Client: The target is bacterial 7,8-dihydroneopterin aldolase, an enzyme of folate synthesis.

Its sequence: MDTIYLTDLRLEATLGVPAWERALPQPVRLDLELEVELAAAGASDDVADTVDYAAVTERLRAVAADGEYRLLEALAERLAATVLGEFPVAAARLRLDKSGAVPGCGPTGVAIRREAG

The starting minibinder: GVEEFIHALKLAYDDLLENPDDAPPYIELYLKNENGEMFEFNPNSADEDVSDEELDKQVDELFEKAGYEEDEDAIEEVKKIRRDIYREWKALQ

Here is the predicted structure of the unmutated complex.
Amino acid sequence: MDTIYLTDLRLEATLGVPAWERALPQPVRLDLELEVELAAAGASDDVADTVDYAAVTERLRAVAADGEYRLLEALAERLAATVLGEFPVAAARLRLDKSGAVPGCGPTGVAIRREAG
Amino acid sequence: GVEEFIHALKLAYDDLLENPDDAPPYIELYLKNENGEMFEFNPNSADEDVSDEELDKQVDELFEKAGYEEDEDAIEEVKKIRRDIYREWKALQ
């Protein structure tokens, strides 16, 4: 399956358990791969035949900013459900990470793959 | 903005007082400017035995980077809360 990829998408999300974490948005970084057939768009050279990844980024930023999540896993599930439900893709692979979760450790995160139902 | 940032700092201090056995090793908050840029601030992160002057300097630097250097009342309030957070967190270590 062909893929469209977006790297280093910066999201803002209300994420975490303690009240002080939930009082302010924090930055979350997303790498996204969308599994989608690209042959038709490649042949037609028509933007209507591909996935509008600018619209994907706008939509994912809105979902992250508008919701509240305790776990990064829950944010990842919601973002995956949004992409699969609103865009014509066969599957989505998401890697989300954030800083500060583990002292002495760089960014920590989750990676998931979900298929369209 | 500055008001939400101050509120989150107060919540972090209250959490240290209310849950001393669960004090987080790393408090990470973000001050957001009018352009949507986010600047990291770690109120419990400093080298051992730092002075109040050094703690206050970090607040000055944060507010300058975020473009809020002229908000003297907010800067003073954040300095007070930051000192309280740092000293309480150190006492719990």

What is the site like?

Consultant: All the structures and outcomes here come from computation, not experiment. On one side, the target offers a hydrophobic patch of Ala19, Trp20 and Leu24, met by the binder's first helix, the following loop and Leu29. Next come target Pro25, Gln26 and Pro27, with Glu12 alongside, facing the binder's strands. A target loop running from Ser99 to Pro103 completes the site.

Client: How does the first trial, H7L+L29G, fare?

Consultant: Predicted affinity is far lower than at the start. Binder His7 only grazes target Ala23, while Leu29, in the first strand, rests against target Trp20 and Leu24. The variant cannot be placed reliably. Glycine may leave a hole and loosen the strand, though neither swap is tested alone.

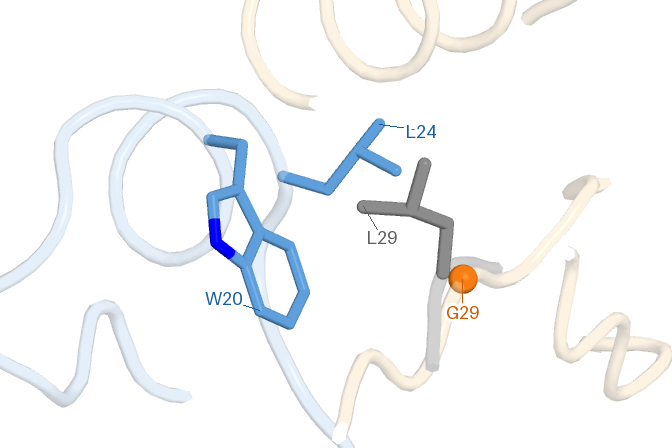
L29G beside target Trp20 and Leu24, with the old side chain gray, the new one orange and target residues blue. In every panel, a dashed line is a polar contact in that particular model; the text goes by what most predictions agree on, which may be fewer bonds.

Client: What about E4K+E28P+M38F?

Consultant: It is superior by the score and becomes the best design so far. Binder position 4 stays at the rim. In the loop, Pro28 trades glutamate's hydrogen bonds to target Ser99 and Gly100 for packing against Trp20 and Gly100. In the second strand, Phe38 covers target Glu12, Pro25, Gln26 and Pro27, as methionine does. Aromatic rings often suit proline surfaces, and Pro28 may stiffen its loop, but the credit cannot be divided.

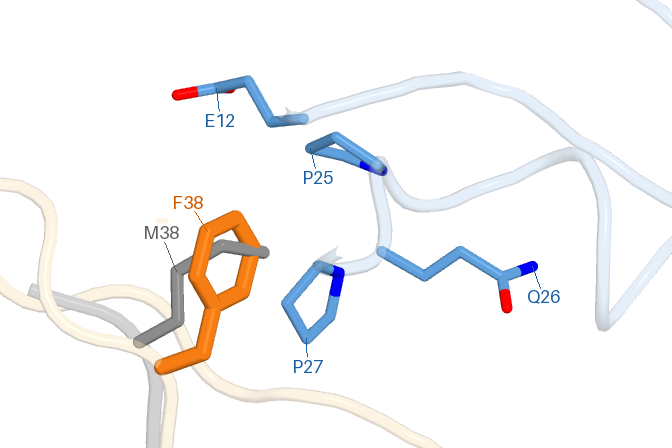
M38F with target Glu12, Pro25, Gln26 and Pro27.

Client: And F5Y+Y26P+Y30R on top of that?

Consultant: The calculation strongly disfavors it. Binder Tyr5 leans more fully on target Leu24, but Pro26 loses the loop's contact with target Pro103. In the first strand, Arg30 touches target Leu24 and Gln26, giving up tyrosine's contact with Pro27 and its hydrogen bond to the Ser99 backbone. Binder Asp15 and Leu29 also come away from target Trp20, suggesting a wider shift.

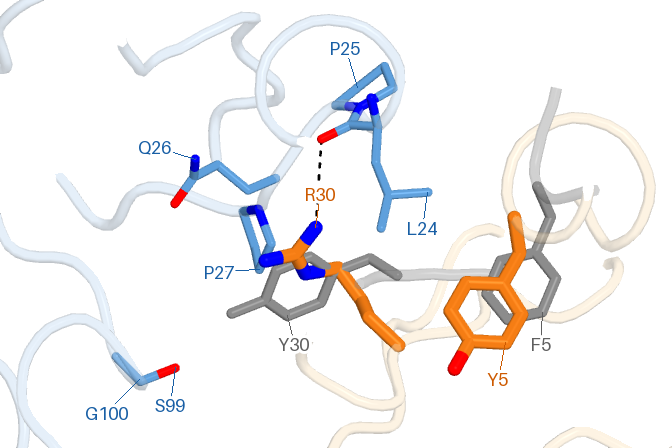
Y30R and F5Y near target Leu24, Gln26, Pro27 and Ser99.

Client: What does K4A+Y26V do?

Consultant: Predicted affinity is about the same, so neither swap is kept. Binder Ala4 still skims target Leu24, and Val26 meets target Pro103 as tyrosine does. A smaller nonpolar side chain seems enough there.

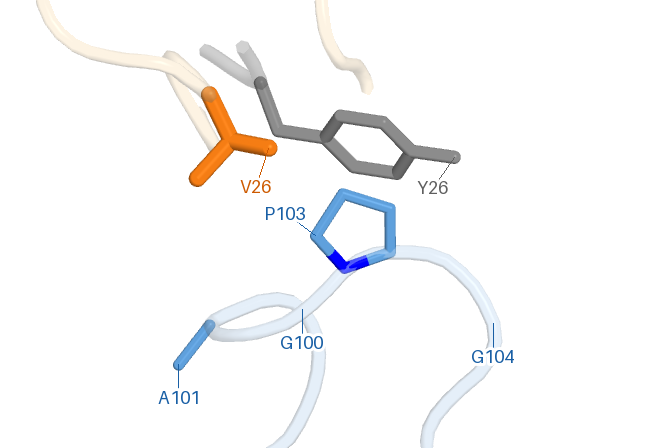
Y26V near target Gly100, Ala101 and Pro103.

Client: How about L11A+F38L?

Consultant: It is expected to be a much weaker binder. Ala11, in the binder's first helix, still touches target Ala19 and Trp20, but has less surface to bury. Binder Leu38 keeps target Glu12 and Pro27 while losing Pro25 and Gln26, and binder Tyr30 loses its hydrogen bond to target Ser99. Thinner packing on both sides is a plausible cause.

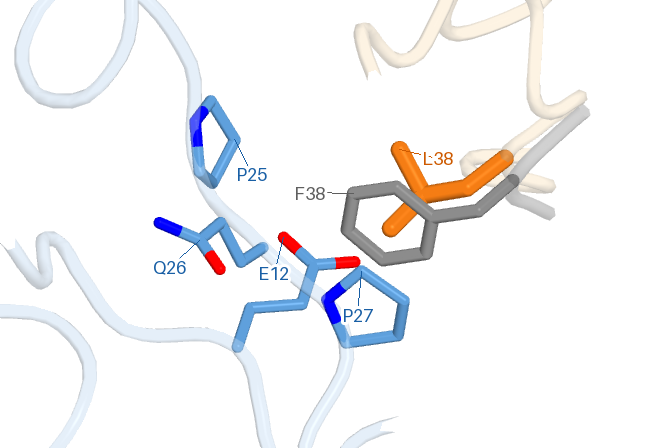
F38L with target Glu12, Pro25, Gln26 and Pro27.

Client: And F5L+A8I, both in the first helix?

Consultant: That is far inferior by the score. Beforehand, binder Phe5 brushes target Leu24 and Ala8 sits against it. Afterwards, no dependable arrangement emerges. Branched isoleucine may be too bulky for alanine's space, although the swap at position 5 could contribute.

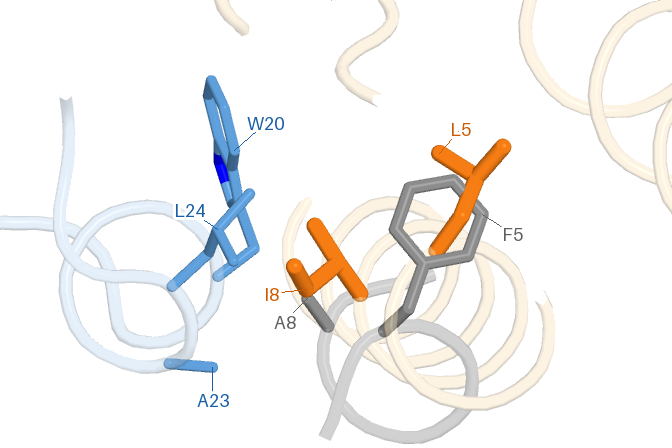
A8I and F5L near target Trp20, Ala23 and Leu24.

Client: What comes of K4T+P28L+Y30H?

Consultant: It is roughly level by the score and is not carried forward. Binder Thr4 settles against target Leu24, while Leu28 keeps target Gly100 but loses Trp20. Binder His30 retains only target Pro27, and binder Glu40 now supplies a hydrogen bond to target Ser99. The gains may offset the losses.

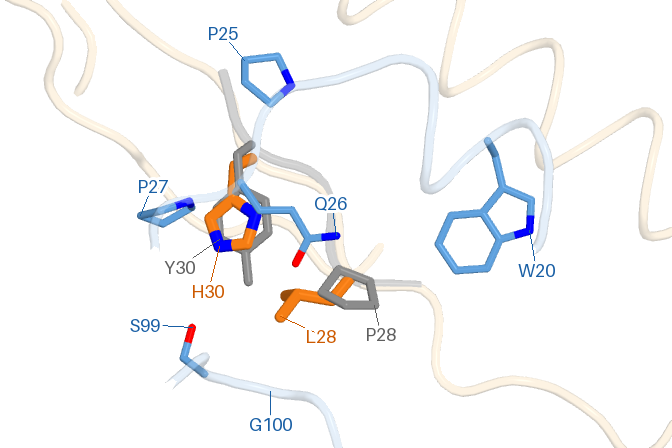
Y30H and P28L near target Trp20, Pro27, Ser99 and Gly100.

Client: What about P24A+F38K?

Consultant: Predicted affinity is much lower. Binder Pro24, in the loop, hardly reaches target Trp20, whereas Phe38 lies across target Pro25 and Pro27. Lysine could in principle pair with target Glu12, but the variant has no trustworthy placement. Losing the aromatic face, the loop's rigidity or both may be responsible.

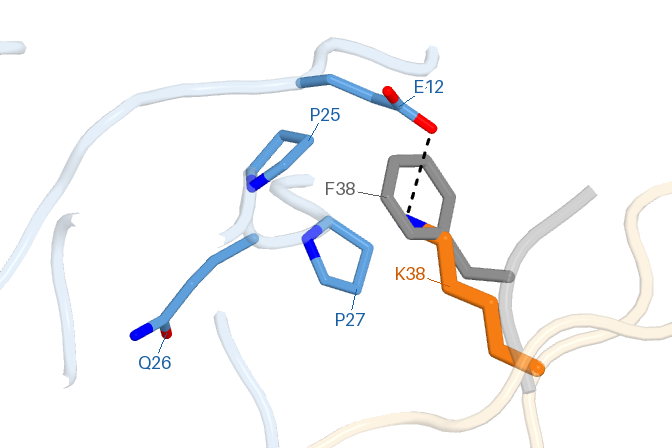
F38K with target Glu12, Pro25, Gln26 and Pro27.

Client: And the trial with K4L+F38N?

Consultant: The calculation disfavors it. Binder Leu4 remains peripheral. Asn38 hydrogen-bonds to target Glu12 and touches Pro27, but leaves Pro25 and Gln26. The new polar bond apparently fails to repay the lost packing.

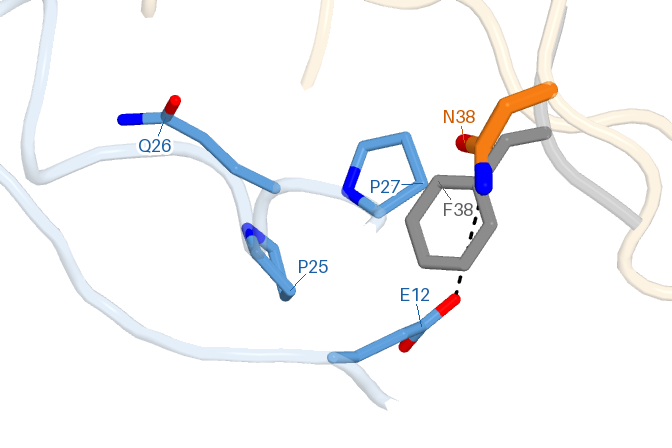
F38N with target Glu12, Pro25, Gln26 and Pro27.

Client: How does K4N+D15L+F38L do?

Consultant: A much weaker binder is expected. Besides changing the rim, it replaces binder Asp15, which lies against target Trp20, and removes the Phe38 ring. The resulting complex is too uncertain for its contacts to explain the drop.

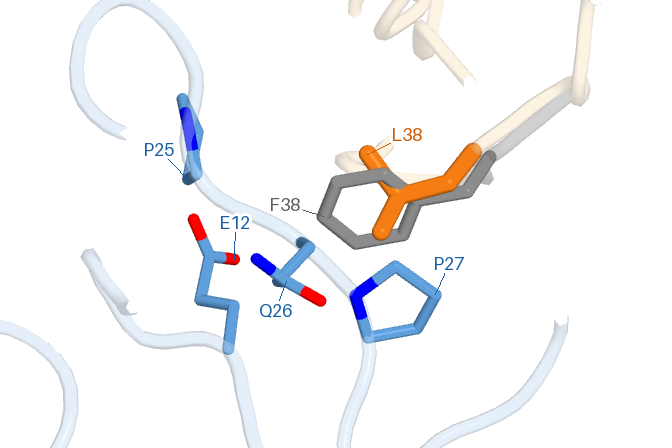
F38L, with the variant laid onto the earlier design's pose, near target Glu12, Pro25, Gln26 and Pro27.

Client: What about A8T+L29F?

Consultant: By the score, it is far inferior. Binder Ala8 and Leu29 both press on target Leu24, and Leu29 also meets Trp20. Enlarging both may overcrowd that patch, but there is no reliable model of the bound variant to confirm it.

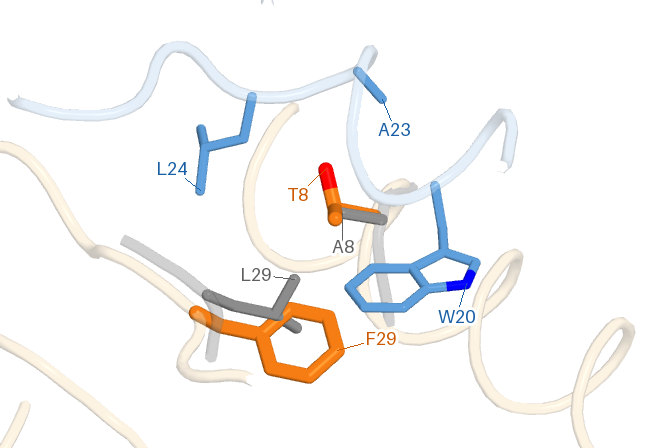
A8T and L29F near target Trp20, Ala23 and Leu24.

Client: And L17V+Y86W+E88V?

Consultant: Predicted affinity is essentially unchanged, and the swaps are dropped. Binder position 17 lies in the first helix, and 86 and 88 in the third. None holds a lasting target contact before or after. Binder Asp15 gains a hydrogen bond to target Trp20, without evident benefit.

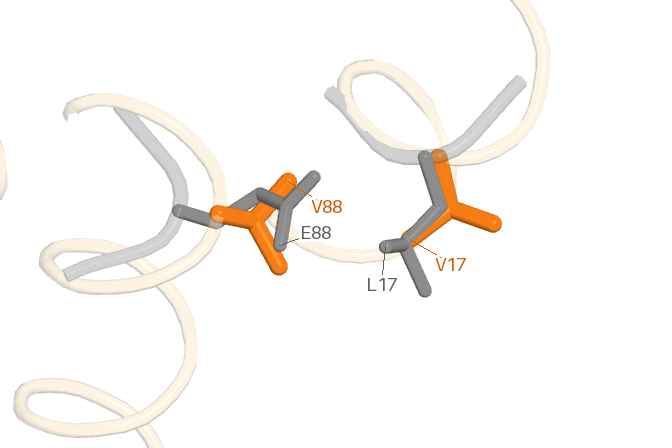
L17V and E88V, with no target residue close enough to be drawn.

Client: What happens with F5K+L11K+F38Y?

Consultant: It is heavily disfavored by the calculation. Binder Phe5 borders target Leu24, and Leu11 covers target Ala19 and Trp20, so the lysines probably bring charge to a greasy surface. Tyr38 adds a hydroxyl to the ring facing the target's prolines. With no credible docked arrangement, the new contacts are unknown.

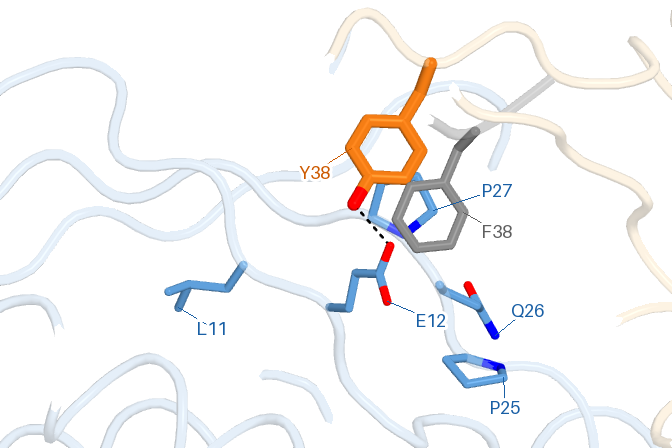
F38Y near target Glu12, Pro25, Gln26 and Pro27.

Client: And L11R+L29W?

Consultant: Predicted affinity is far lower. Both binder leucines normally nestle against target Trp20, and the variant finds no convincing fit. Arginine brings charge and tryptophan brings bulk, either of which could spoil that packing.

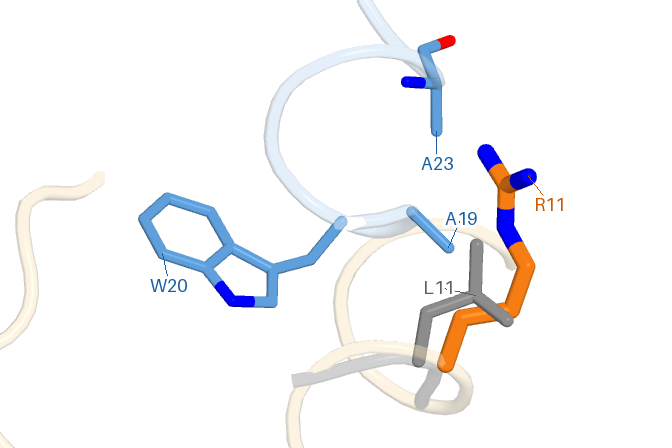
L11R, with the variant laid onto the earlier design's pose, near target Ala19, Trp20 and Ala23.

Client: How about K4A+F38L?

Consultant: It is expected to be a weaker binder. Ala4 only skims target Leu24, and Leu38 again loses target Pro25 and Gln26, though binder Asp15 gains its hydrogen bond to target Trp20. Since K4A is tolerated alongside Y26V, suspicion falls on the missing ring. The steeper drop with L11A+F38L suggests that binder Leu11 matters too.

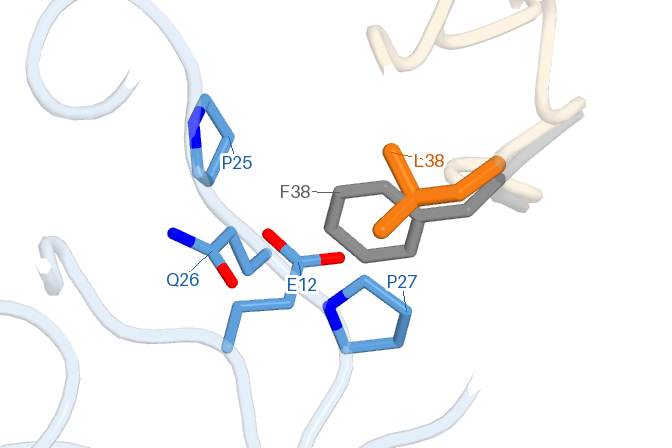
F38L beside target Glu12, Pro25, Gln26 and Pro27.

Client: What does E40I+E88V give?

Consultant: Predicted affinity is higher, making this the best design so far. In the binder's second strand, Glu40 only grazes target Ser99 and Gly100, whereas Ile40 sits against Gly100, whose lack of a side chain may let a nonpolar group lie close. Val88 stays clear of the target. Binder Asp15 gains the hydrogen bond to target Trp20, and Phe38 loses target Gln26. Both E88V and that bond also appear in a neutral trial, which hints at Ile40, but neither swap is isolated.

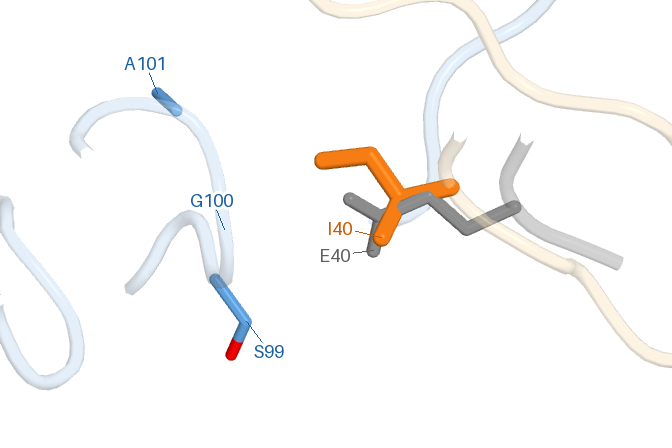
E40I with target Ser99, Gly100 and Ala101.

Client: And K32P+F38Y from there?

Consultant: It is inferior by the score. Binder Pro32 gives up lysine's salt bridge to target Glu12 and may distort the first strand. Tyr38 hydrogen-bonds to that glutamate and keeps target Pro27, but loses Pro25. Binder Phe5 gains packing against target Leu24, apparently too little to compensate. Either swap could carry the cost.

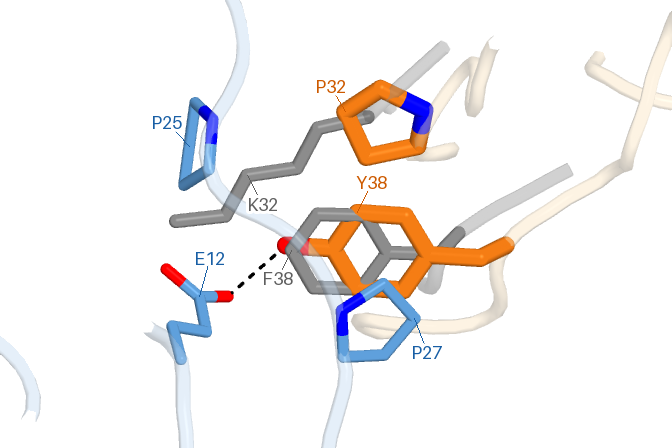
F38Y and K32P with target Glu12, Pro25 and Pro27.

Client: What about P28I+F38G?

Consultant: The calculation disfavors it by a wide margin. In the best design so far, binder Pro28 touches target Trp20 and Ala101, and Phe38 covers target Glu12, Pro25 and Pro27. The variant's placement is uncertain. Leucine at 28 is tolerated in another combination, so stripping the side chain from 38 seems the likelier cause, though that is unproven.

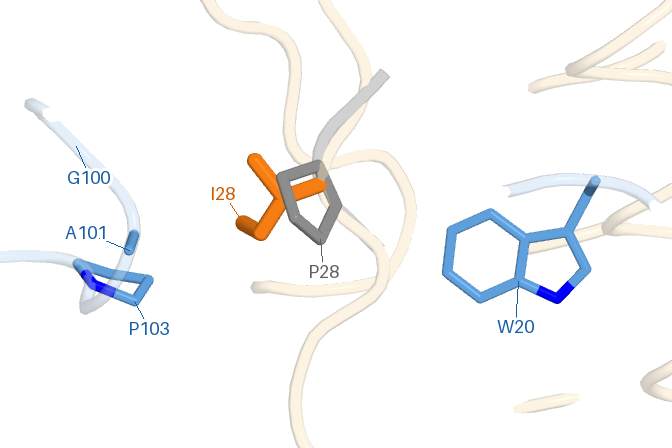
P28I near target Trp20, Gly100, Ala101 and Pro103.

Client: Which design comes out best overall?

Consultant: The one carrying E4K+E28P+M38F+E40I+E88V. Its predicted affinity is higher than the starting design's, and its interface is modelled with confidence.

Its sequence: GVEKFIHALKLAYDDLLENPDDAPPYIPLYLKNENGEFFIFNPNSADEDVSDEELDKQVDELFEKAGYEEDEDAIEEVKKIRRDIYRVWKALQ

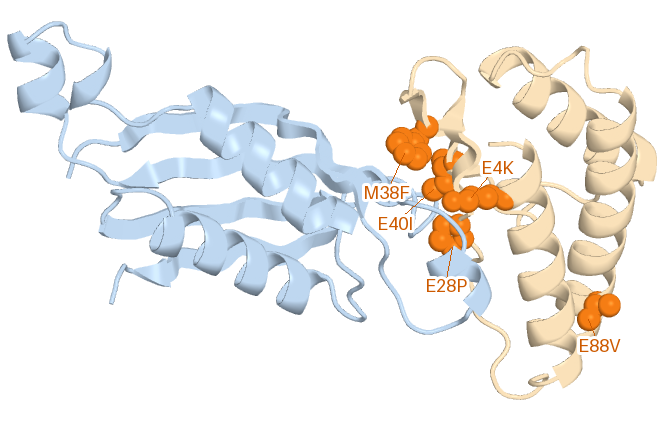
The whole final complex, with the target pale blue, the binder pale orange and side chains that differ from the start as orange spheres.

Client: So what does this target want from a binder?

Consultant: The predictions favor a snug, mostly nonpolar cradle around target Trp20 and Leu24. The binder builds it from small Ala8 and Ala12, medium-sized Leu11, Ile27 and Leu29, and Pro28, with Asp15 adding a hydrogen bond. Across target Pro25 to Pro27, they favor aromatic rings, with phenylalanine at binder position 38 and tyrosine retained at 30, while binder Lys32 pairs with target Glu12. The target's Gly100 to Pro103 loop is met by binder Ile40 and by tyrosine or valine at 26. Binder position 4 appears forgiving.

Because the swaps come in groups, the cautions are inferences. The predictions argue against extra bulk at binder position 8, charge or shrinkage at 11, glycine or large rings at 29, arginine at 30, proline at 32, and giving up Phe38 for a smaller or more polar side chain, even one that gains a hydrogen bond.